Designing a nanobody against Drosophila Diedel

A protein surface that mixes hydrophobic and charged groups poses a chemical problem: a binder must cover the former without stripping water from the latter and leaving them unpaired. The site on Drosophila Diedel was such a surface, with leucine and aromatic side chains on helices, bordered by loops bearing aspartates, a tyrosine and a histidine.

The target sequence was: MLFLSPLPQWLLLWLGLGTLLQQLRPTDGVCCPSRAIAFQLIDREDDCRLYDAKQSQNGICTMSICDDGTAVRGTYCGKGPCNIFGCNCENGCRKGNPLQIFQDYFGDYHIRQLHFV

The starting nanobody, 115 residues long, was: QVQLVESGGALVQPGGSLRLSCAASGFDLSLFAVRWYRQAPGKEREWVAGMSASGSYTSYEDSVKGRFTISRDDARNTVYLQMNSLKPEDTAVYYCNVLSAKNYWGQGTQVTVSS

This is the structural model for those sequences.
């Protein structure tokens, strides 16, 4: 019968913590997070909330969008349902160049200074 | 082809009601905020009401608050303006507008309030 070497108690704690942290990681699949943007309104009569955005300071609007340039409809940017981490979404992620698409939707007519935050 | 068609404008007496419709075709209206504007003869176009794409936010010009209600029916690709307690100063051509870079407008619908 082979002796098992006694492992230090701190090493066992580190091994257990490492495996627990790996179990808490997102899955190996594709994840579909949102992106945060900021922009300013051109018209005095406009409102950030018309864009489903929040007003931060002095007319600066902020919101989360998906890569297809549209507002997040829930928490994540899948074309269909995702797991609880926002990964392995049915039919993949909503795709595109989000700043270009959002600017094409609203352009210099309504918004300016569009950028990621 | 992208098209917005306003309808429902009519001649009504003061205190009357109308419901305006704005039907969209050629694009998905649910992606955009919608606004109602009006223009009286010889006056500049003025904003009346707006609704966010989600429908969670609505806003109104002060003179129409409590009398006008904007709503949307995304299944029919249509936005409405319910106008109650109409006054002679509400007389105008009413336009819907989609909040987008393409600046889509309809042709307008005439509302006339007179005794």
């Amino acid at each position: 019968m082979l002796f098992l070497s006694p492992l230090p108690q701190w090493l066992l704690l580190w091994l257990g913590l490492g495996t627990l942290l790996q179990q808490l990681r997102p899955t190996d699949g594709v994840c579909c997070p949102s992106r945060a943007i900021a922009f300013q309104l051109i018209d005095r009569e406009d409102d950030c909330r018309l864009y489903d955005a929040k007003q931060s300071q002095n007319g600066i609007c902020t919101m989360s969008i998906c890569d297809d340039g549209t507002a997040v409809r829930g928490t994540y940017c899948g074309k269909g349902p995702c797991n609880i981490f926002g990964c392995n979404c049915e039919n993949g992620c909503r795709k595109g160049n989000p700043l270009q698409i959002f600017q094409d939707y609203f352009g210099d007519y309504h918004i300016r200074q569009l950028h990621f935050v | 082809q992208v098209q917005l068609v306003e309808s429902g404008g009519a001649l009504v007496q003061p205190g009357g009601s109308l419901r305006l419709s704005c039907a969209a075709s050629g694009f998905d209206l649910s992606l955009f905020a919608v606004r109602w504007y009006r223009q009286a003869p010889g006056k500049e176009r003025e904003w009346v009401a707006g609704m966010s794409a989600s429908g969670s936010y609505t806003s109104y010009e002060d003179s129409v608050k409590g009398r006008f209600t904007i709503s949307r029916d995304d299944a029919r690709n249509t936005v409405y303006l319910q106008m109650n307690s109409l006054k002679p100063e509400d007389t105008a051509v009413y336009y819907c507008n989609v909040l987008s870079a393409k600046n889509y407008w309809g042709q307008g619908t005439q509302v006339t309030v007179s005794s």

Nothing was measured experimentally; all structures and binding effects were computational predictions. Residues are numbered sequentially along each chain, without an antibody numbering scheme. Each trial made substitutions in the best binder so far, called the parent, and was compared with it.

The starting binder used all three CDR loops. In CDR1, Phe32 lay against target Tyr105 and Ala33 against target Leu50. In CDR2, Ser52, Ser54 and Tyr57 faced the target stretch from Asp47 to Asp52. In CDR3, Leu99, Ser100, Ala101 and Asn103 met the target's aromatic residues and His110.

Trial 1 introduced Asn103Ser, and the prediction was looser binding. Asn103 had rested against target Tyr109, whereas the shorter serine found no lasting partner, probably for lack of reach. New contacts from binder Leu31 to target Thr70 and from binder Arg35 to target Asp46 did not compensate.

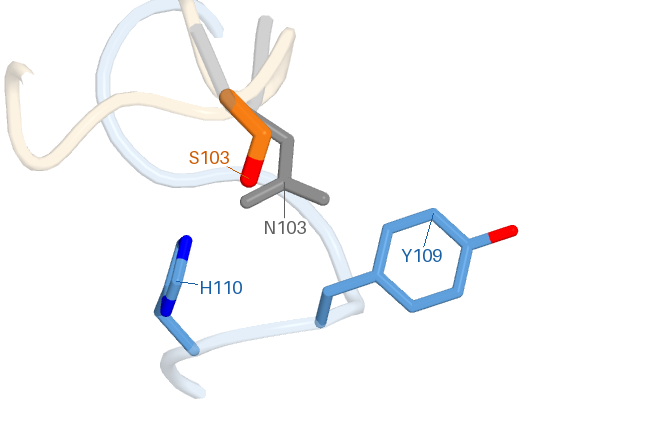
Asn103Ser near target Tyr109 and His110, with the old side chain gray, the new one orange and target residues blue. Here and below, any dashes link polar atoms that lie close in one sampled model; the text counts only contacts that most of the models share.

In trial 2, Gly50Thr + Tyr57Ile was probably a far weaker binder than the parent. Binder Gly50 had only grazed target Leu50, but Tyr57 had covered target Asp47, Arg49 and Leu50, hydrogen bonding to the charged pair. The variant could not be placed reliably. Isoleucine lacks tyrosine's flat ring and hydroxyl, a plausible cause, although threonine may have contributed.

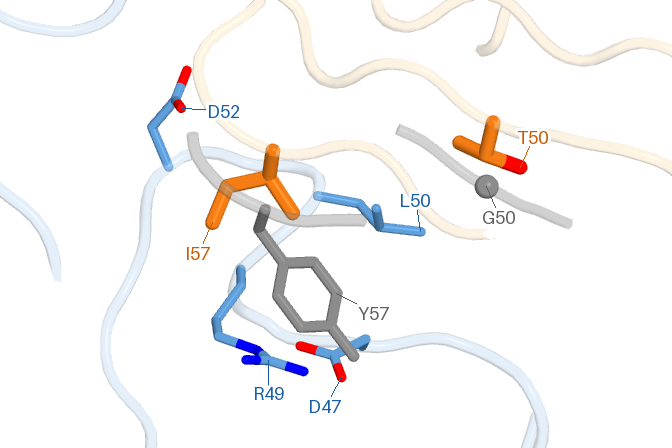
Gly50Thr + Tyr57Ile with target Asp47, Arg49, Leu50 and Asp52.

In trial 3, Ser52Leu + Leu99Val + Asn103Lys was expected to weaken binding greatly. Leucine removed the hydroxyl that had bonded to target Asp52, valine shortened a side chain touching target Tyr51, Phe106 and His110, and lysine put a charge beside target Tyr109. No dependable pose emerged, and the blame could not be divided.

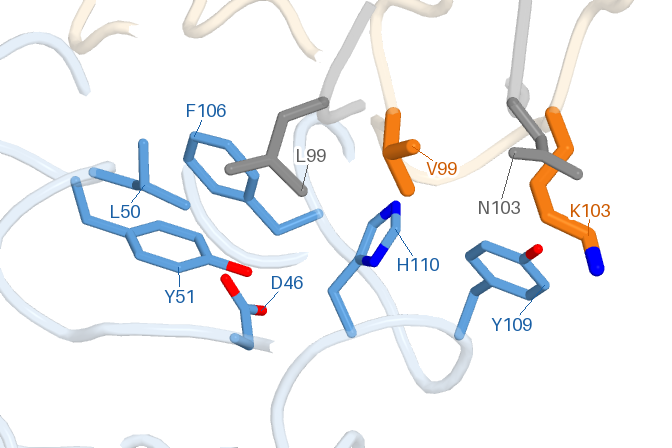
Leu99Val + Asn103Lys laid onto the parent's pose, with target Leu50, Tyr51, Phe106, Tyr109 and His110.

In trial 4, Arg35Tyr + Met51Asp + Asn103Leu was predicted to bind less favorably than the parent. Binder Arg35 and Met51 had been marginal to the interface, while Asn103 had touched target Tyr109. The variant's placement was uncertain. Losing a positive charge and adding a negative one may have suited this aspartate-rich site poorly.

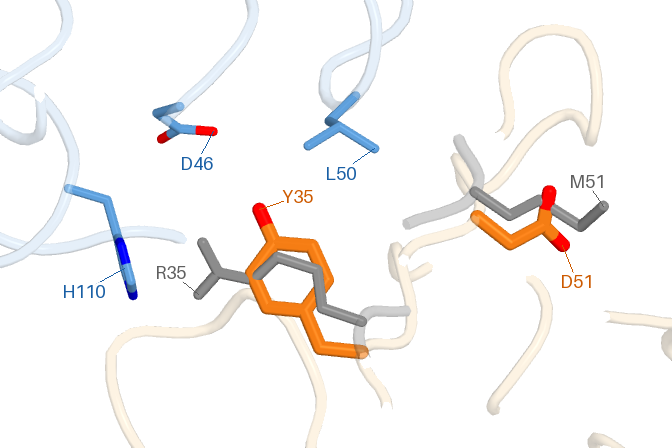
Arg35Tyr + Met51Asp with target Asp46, Leu50 and His110.

Trial 5 introduced Phe32Met + Tyr57Gln + Ser100Tyr, and much looser binding was predicted. The binder gave up the rings that had met target Tyr105 and the Asp47 to Leu50 stretch, and gained bulk where its backbone had bonded to target His110. Lost aromatic packing was a reasonable suspect, but there was no trustworthy pose to inspect.

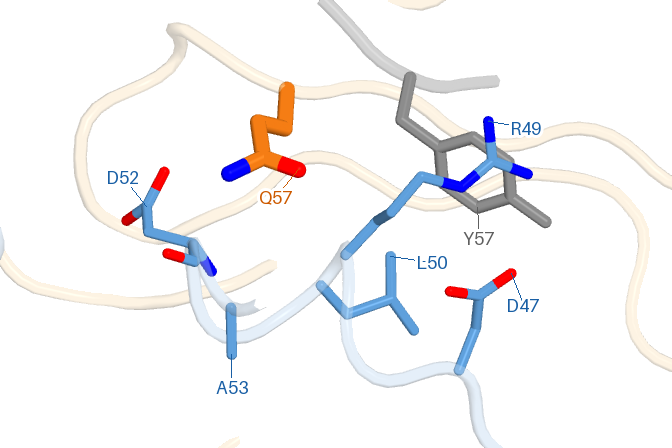
Tyr57Gln with target Asp47, Arg49, Leu50 and Asp52.

In trial 6, Ser52Glu + Ala101Leu was likely a much weaker binder than the parent. Binder Ser52 had hydrogen bonded to target Asp52, and Ala101 had sat against target Tyr105 and Phe106, bonding backbone to backbone with Tyr105. No convincing complex formed. Glutamate could have repelled the aspartate, and leucine could have crowded the close backbone approach.

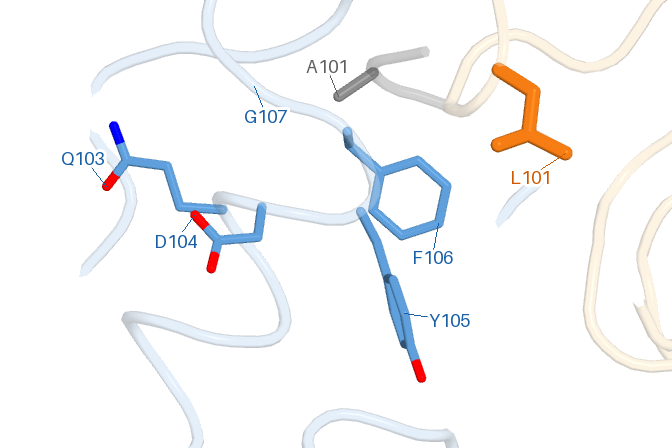
Ala101Leu laid onto the parent's pose, with target Asp104, Tyr105 and Phe106.

In trial 7, Gly50Ser was expected to improve binding, and it became the parent. Like glycine, the serine only brushed target Leu50. The differences lay elsewhere: binder Leu31 now met target Thr70 and Tyr105, and Phe32 reached target Phe106, although Tyr57 lost its hydrogen bond to target Asp47. The benefit was presumably indirect, perhaps a small adjustment in how the loops sat.

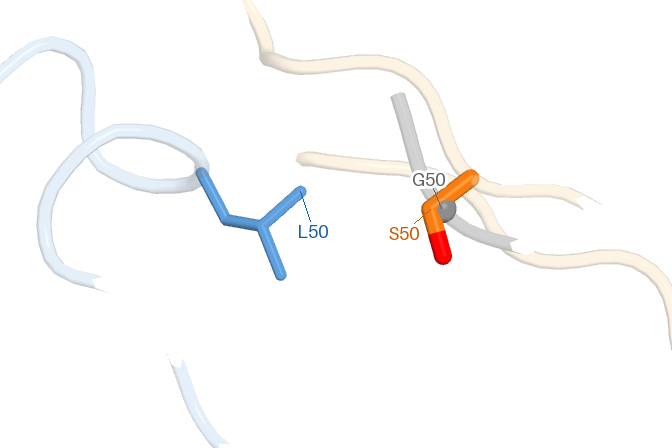
Gly50Ser beside target Leu50.

The modelled trial 8 variant, Ala33Val + Ser54His + Ala101Ser, bound far less favorably than the parent. Valine reached target Phe106 as well as Leu50, and histidine kept a hydrogen bond to target Asp52 while touching Arg73. However, the pose shifted, and binder residue 101 moved its backbone bond from target Tyr105 to Asp104. The recent contacts of Leu31 with target Tyr105 and Phe32 with target Phe106 vanished, as did the Ser52 bond to target Asp52. The new contacts apparently could not repay the displacement.

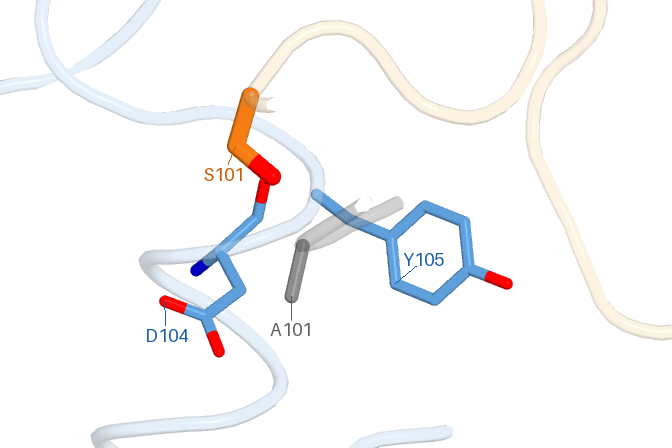
Ala101Ser with target Asp104 and Tyr105, the old binder laid onto the new pose.

Trial 9 introduced Phe32Gln + Ala33Asn, and the prediction was looser binding. Glutamine still touched target Tyr105 but not Phe106, while asparagine added a hydrogen bond to the backbone of target Leu50. Binder Leu99 also parted from target Leu50, and Ala101 from target Phe106. Polar amides were probably poor cover for this hydrophobic patch.

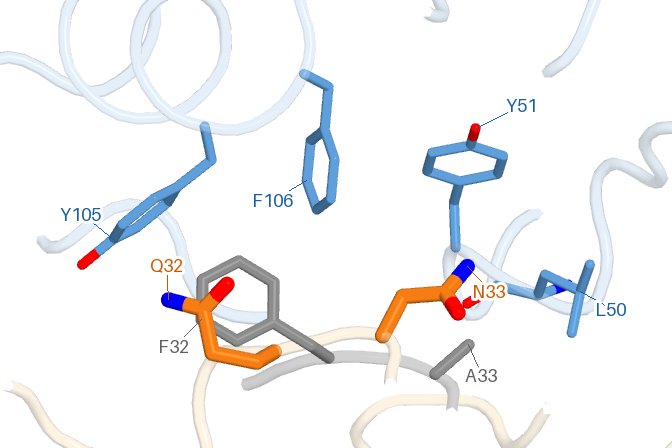
Phe32Gln + Ala33Asn with target Leu50, Tyr51, Tyr105 and Phe106.

In trial 10, Leu31Ser + Phe32Met was probably a weaker binder than the parent. Serine only skimmed target Thr70 and Tyr105, which leucine had covered, and methionine kept target Tyr105 but lost Phe106. Binder Leu99 picked up Phe106 and Ser100 met Tyr105, yet Ala33 and Leu99 left target Leu50, and Tyr57 lost its bond to target Arg49. Thinner packing by CDR1 seemed costly.

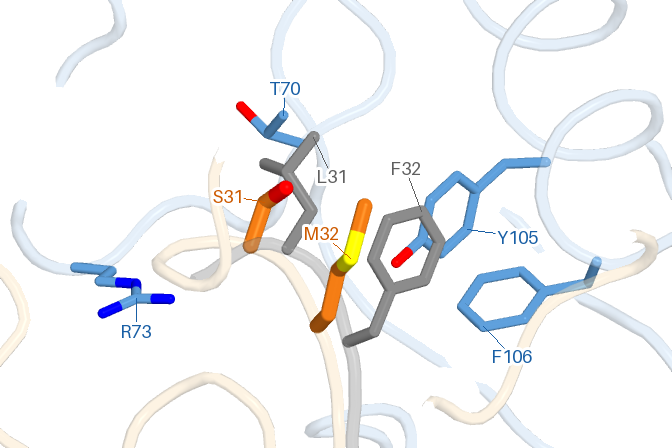
Leu31Ser + Phe32Met with target Thr70, Arg73, Tyr105 and Phe106.

In trial 11, Ala33Gly + Ser52Asp + Ala101Ser was expected to weaken binding sharply. Glycine removed a methyl group from against target Leu50, aspartate replaced the hydrogen bond partner of target Asp52 with a like charge, and serine brought a hydroxyl toward target Phe106. Repulsion was plausible, but the complex was too uncertain to show it.

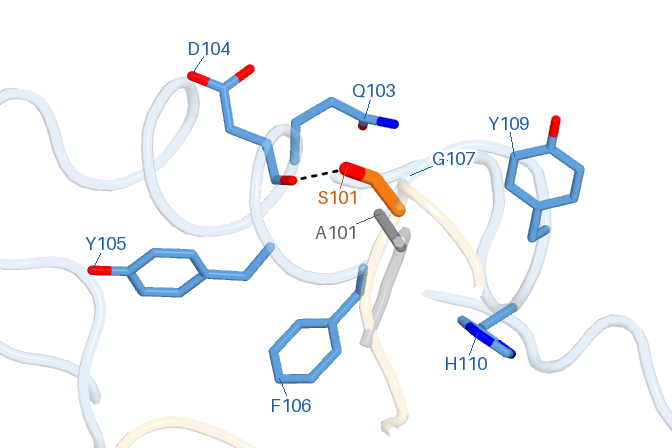
Ala101Ser with target Asp104, Tyr105, Phe106 and His110.

In trial 12, simulations predicted that Ser52Tyr + Ser54Lys would bind far less favorably than the parent. Both binder serines had hydrogen bonded to target Asp52. Lysine might in principle pair with that carboxylate, but no reliable pose was found, suggesting that the larger side chains did not fit together here.

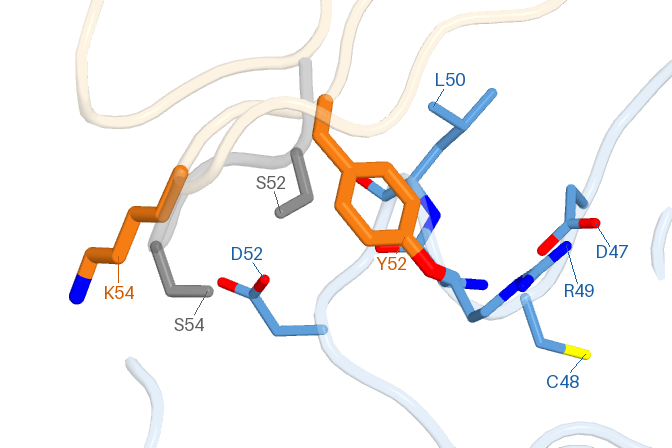
Ser52Tyr + Ser54Lys with target Asp47, Arg49, Leu50 and Asp52.

Trial 13 introduced Ser50Gly + Tyr57Asn, and much looser binding was predicted, with no credible pose. Restoring glycine made this the starting binder with only residue 57 changed. The lost pose therefore pointed to Tyr57, whose ring had spanned target Asp47, Arg49 and Leu50. Asparagine can hydrogen bond, but presumably could not cover that surface.

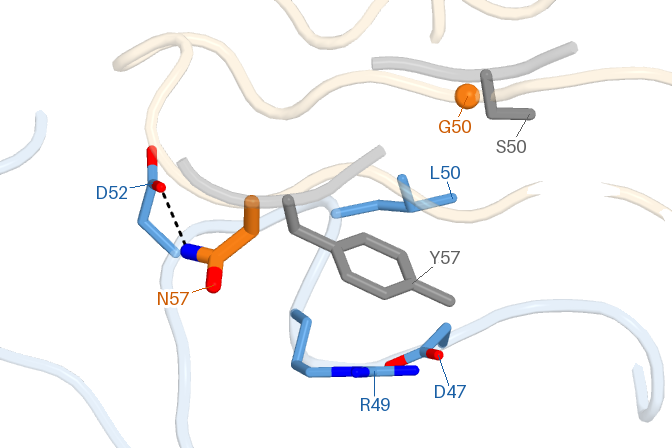
Ser50Gly + Tyr57Asn with target Asp47, Arg49, Leu50 and Asp52.

In trial 14, Leu31Arg + Phe32Tyr + Leu99Lys was probably about as good a binder as the parent, which was retained. Arginine left target Thr70 but hydrogen bonded to Tyr105. Tyrosine preserved the ring contacts with target Tyr105 and Phe106 and bonded to the Tyr105 backbone. Lysine traded packing on target Leu50 and Tyr51 for a salt bridge to Asp43. Polar gains seemed roughly to balance lost packing.

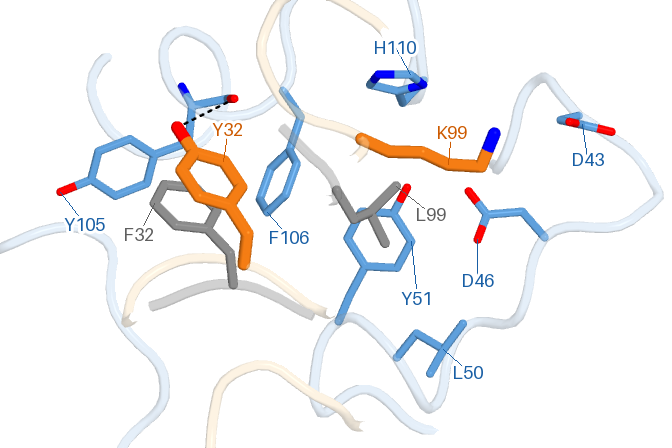
Phe32Tyr + Leu99Lys with target Asp43, Leu50, Tyr51, Tyr105, Phe106 and His110.

In trial 15, Arg35Ser + Ser52Met was expected to weaken binding severely. Binder Arg35 had no persistent partner in the parent, whereas Ser52 had fitted against target Leu50 and Asp52. The variant's position was unresolved. Crowding by methionine would match the earlier results at residue 52, though the lost charge may also have mattered.

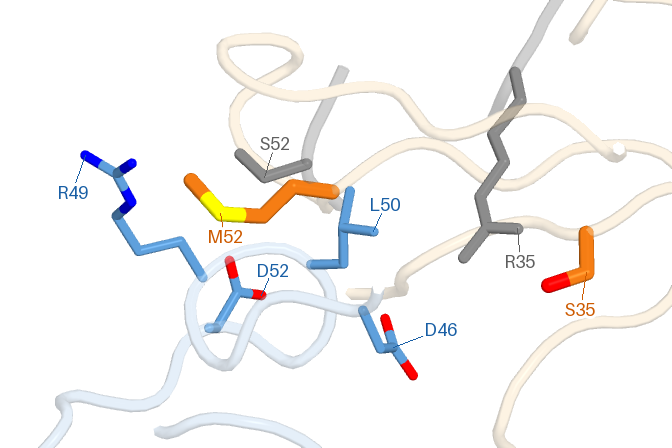
Arg35Ser + Ser52Met with target Asp46, Arg49, Leu50 and Asp52.

In the modelled complex, trial 16, Ser100Arg, bound about as favorably as the parent and was not kept. Both residues hydrogen bonded to target His110 through the binder's backbone, which probably explained why so different a side chain mattered so little.

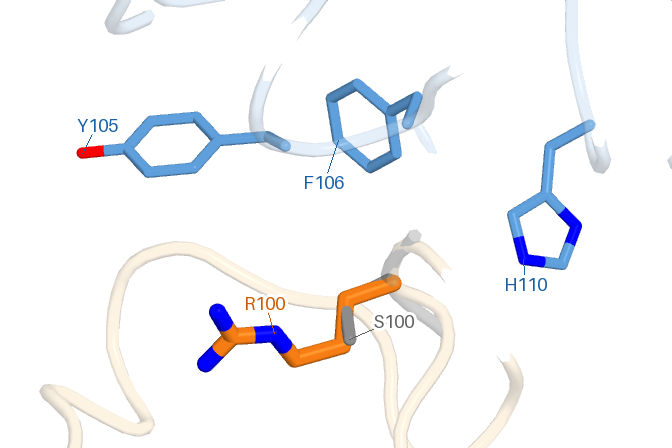
Ser100Arg with target Tyr105, Phe106 and His110.

Trial 17 introduced Leu31Ile + Ser54Asn + Ser100Lys, and tighter binding was predicted, making this the parent. Isoleucine kept the packing on target Thr70 and Tyr105, and lysine the backbone bond to target His110. Asparagine retained a backbone bond to target Asp52 and lay against it, without serine's side-chain bond. Binder Ser52 also lost its bond to that aspartate, while Ala53 gained a backbone-to-backbone bond with target Leu50. A better-seated CDR2 may have helped, but no single substitution could be credited.

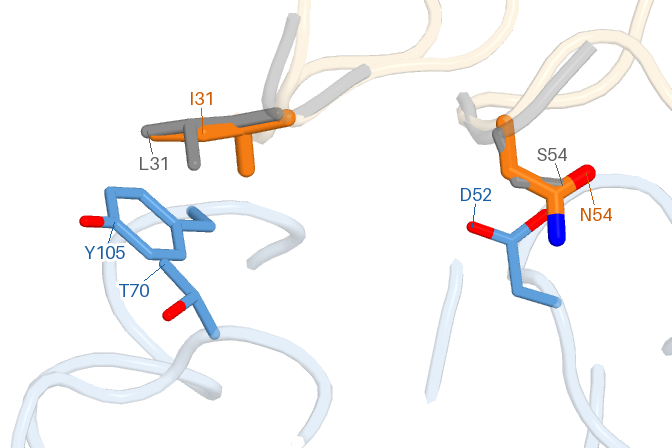
Leu31Ile + Ser54Asn with target Asp52, Thr70 and Tyr105.

In trial 18, Ser52Tyr alone was probably a far weaker binder than the parent, and it had no dependable pose. Binder Ser52 had still touched target Leu50 but no longer hydrogen bonded to target Asp52. The damage therefore suggested a shortage of room, consistent with every larger residue tried there.

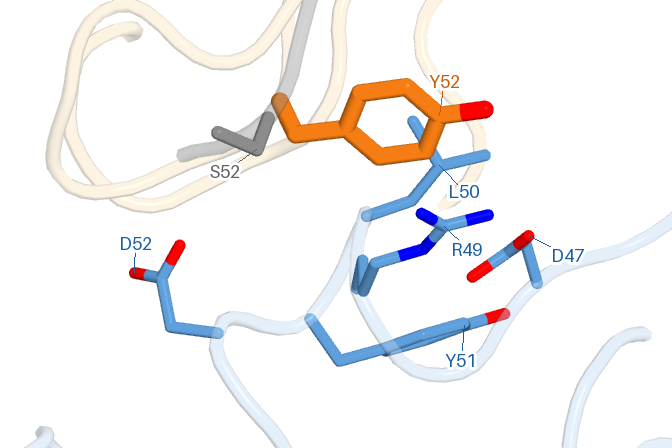
Ser52Tyr laid onto the parent's pose, with target Arg49, Leu50, Tyr51 and Asp52.

In trial 19, Ala33Gly + Leu99Ile was expected to improve binding, and both substitutions were kept. Glycine largely withdrew from target Leu50, while isoleucine retained leucine's contacts with target Leu50, Tyr51 and His110. Binder Ser50 now pressed against target Leu50, Arg35 formed a salt bridge with target Asp46, and Asn103 regained target Tyr109. The pair may have let the surfaces settle closer. Evidently Gly33, also present in trial 11, was not harmful in every setting.

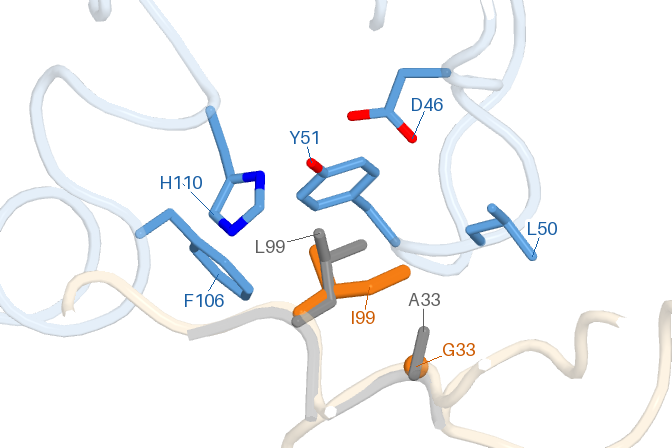
Ala33Gly + Leu99Ile with target Asp46, Leu50, Tyr51, Phe106 and His110.

That variant was the best overall, with a confidently modelled interface and far better predicted binding than the start. It carried Leu31Ile + Ala33Gly + Gly50Ser + Ser54Asn + Leu99Ile + Ser100Lys.

Its sequence was: QVQLVESGGALVQPGGSLRLSCAASGFDLSIFGVRWYRQAPGKEREWVASMSANGSYTSYEDSVKGRFTISRDDARNTVYLQMNSLKPEDTAVYYCNVIKAKNYWGQGTQVTVSS

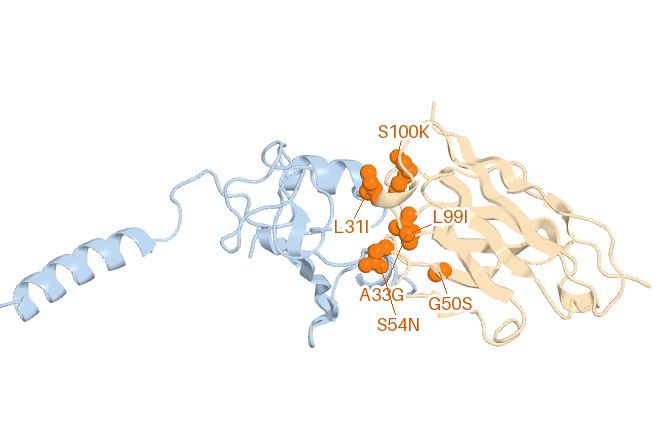
The final complex, with the target pale blue, the binder pale orange and side chains that differ from the start as orange spheres.

The predictions favored nonpolar cover for target Leu50, Tyr51, Tyr105 and Phe106, supplied by branched aliphatic residues at binder positions 31 and 99 and an aromatic ring at 32. They favored tyrosine at 57, across target Asp47, Arg49 and Leu50. Small residues suited the close approaches: glycine or alanine at 33, serine at 50 and 52, and alanine at 101. Around the edge, binder Arg35 paired with target Asp46, Asn54 with target Asp52 and Asn103 with target Tyr109, while position 100 bonded through its backbone and accepted a long basic side chain.

The clearest things to avoid, by these predictions, were bulk at binder position 52, loss of Tyr57 and shortening Asn103 to serine. Adding acidic residues near the target's aspartates, replacing Ala101 and giving up the ring at 32 also looked unfavorable, although those changes were only tried in combination.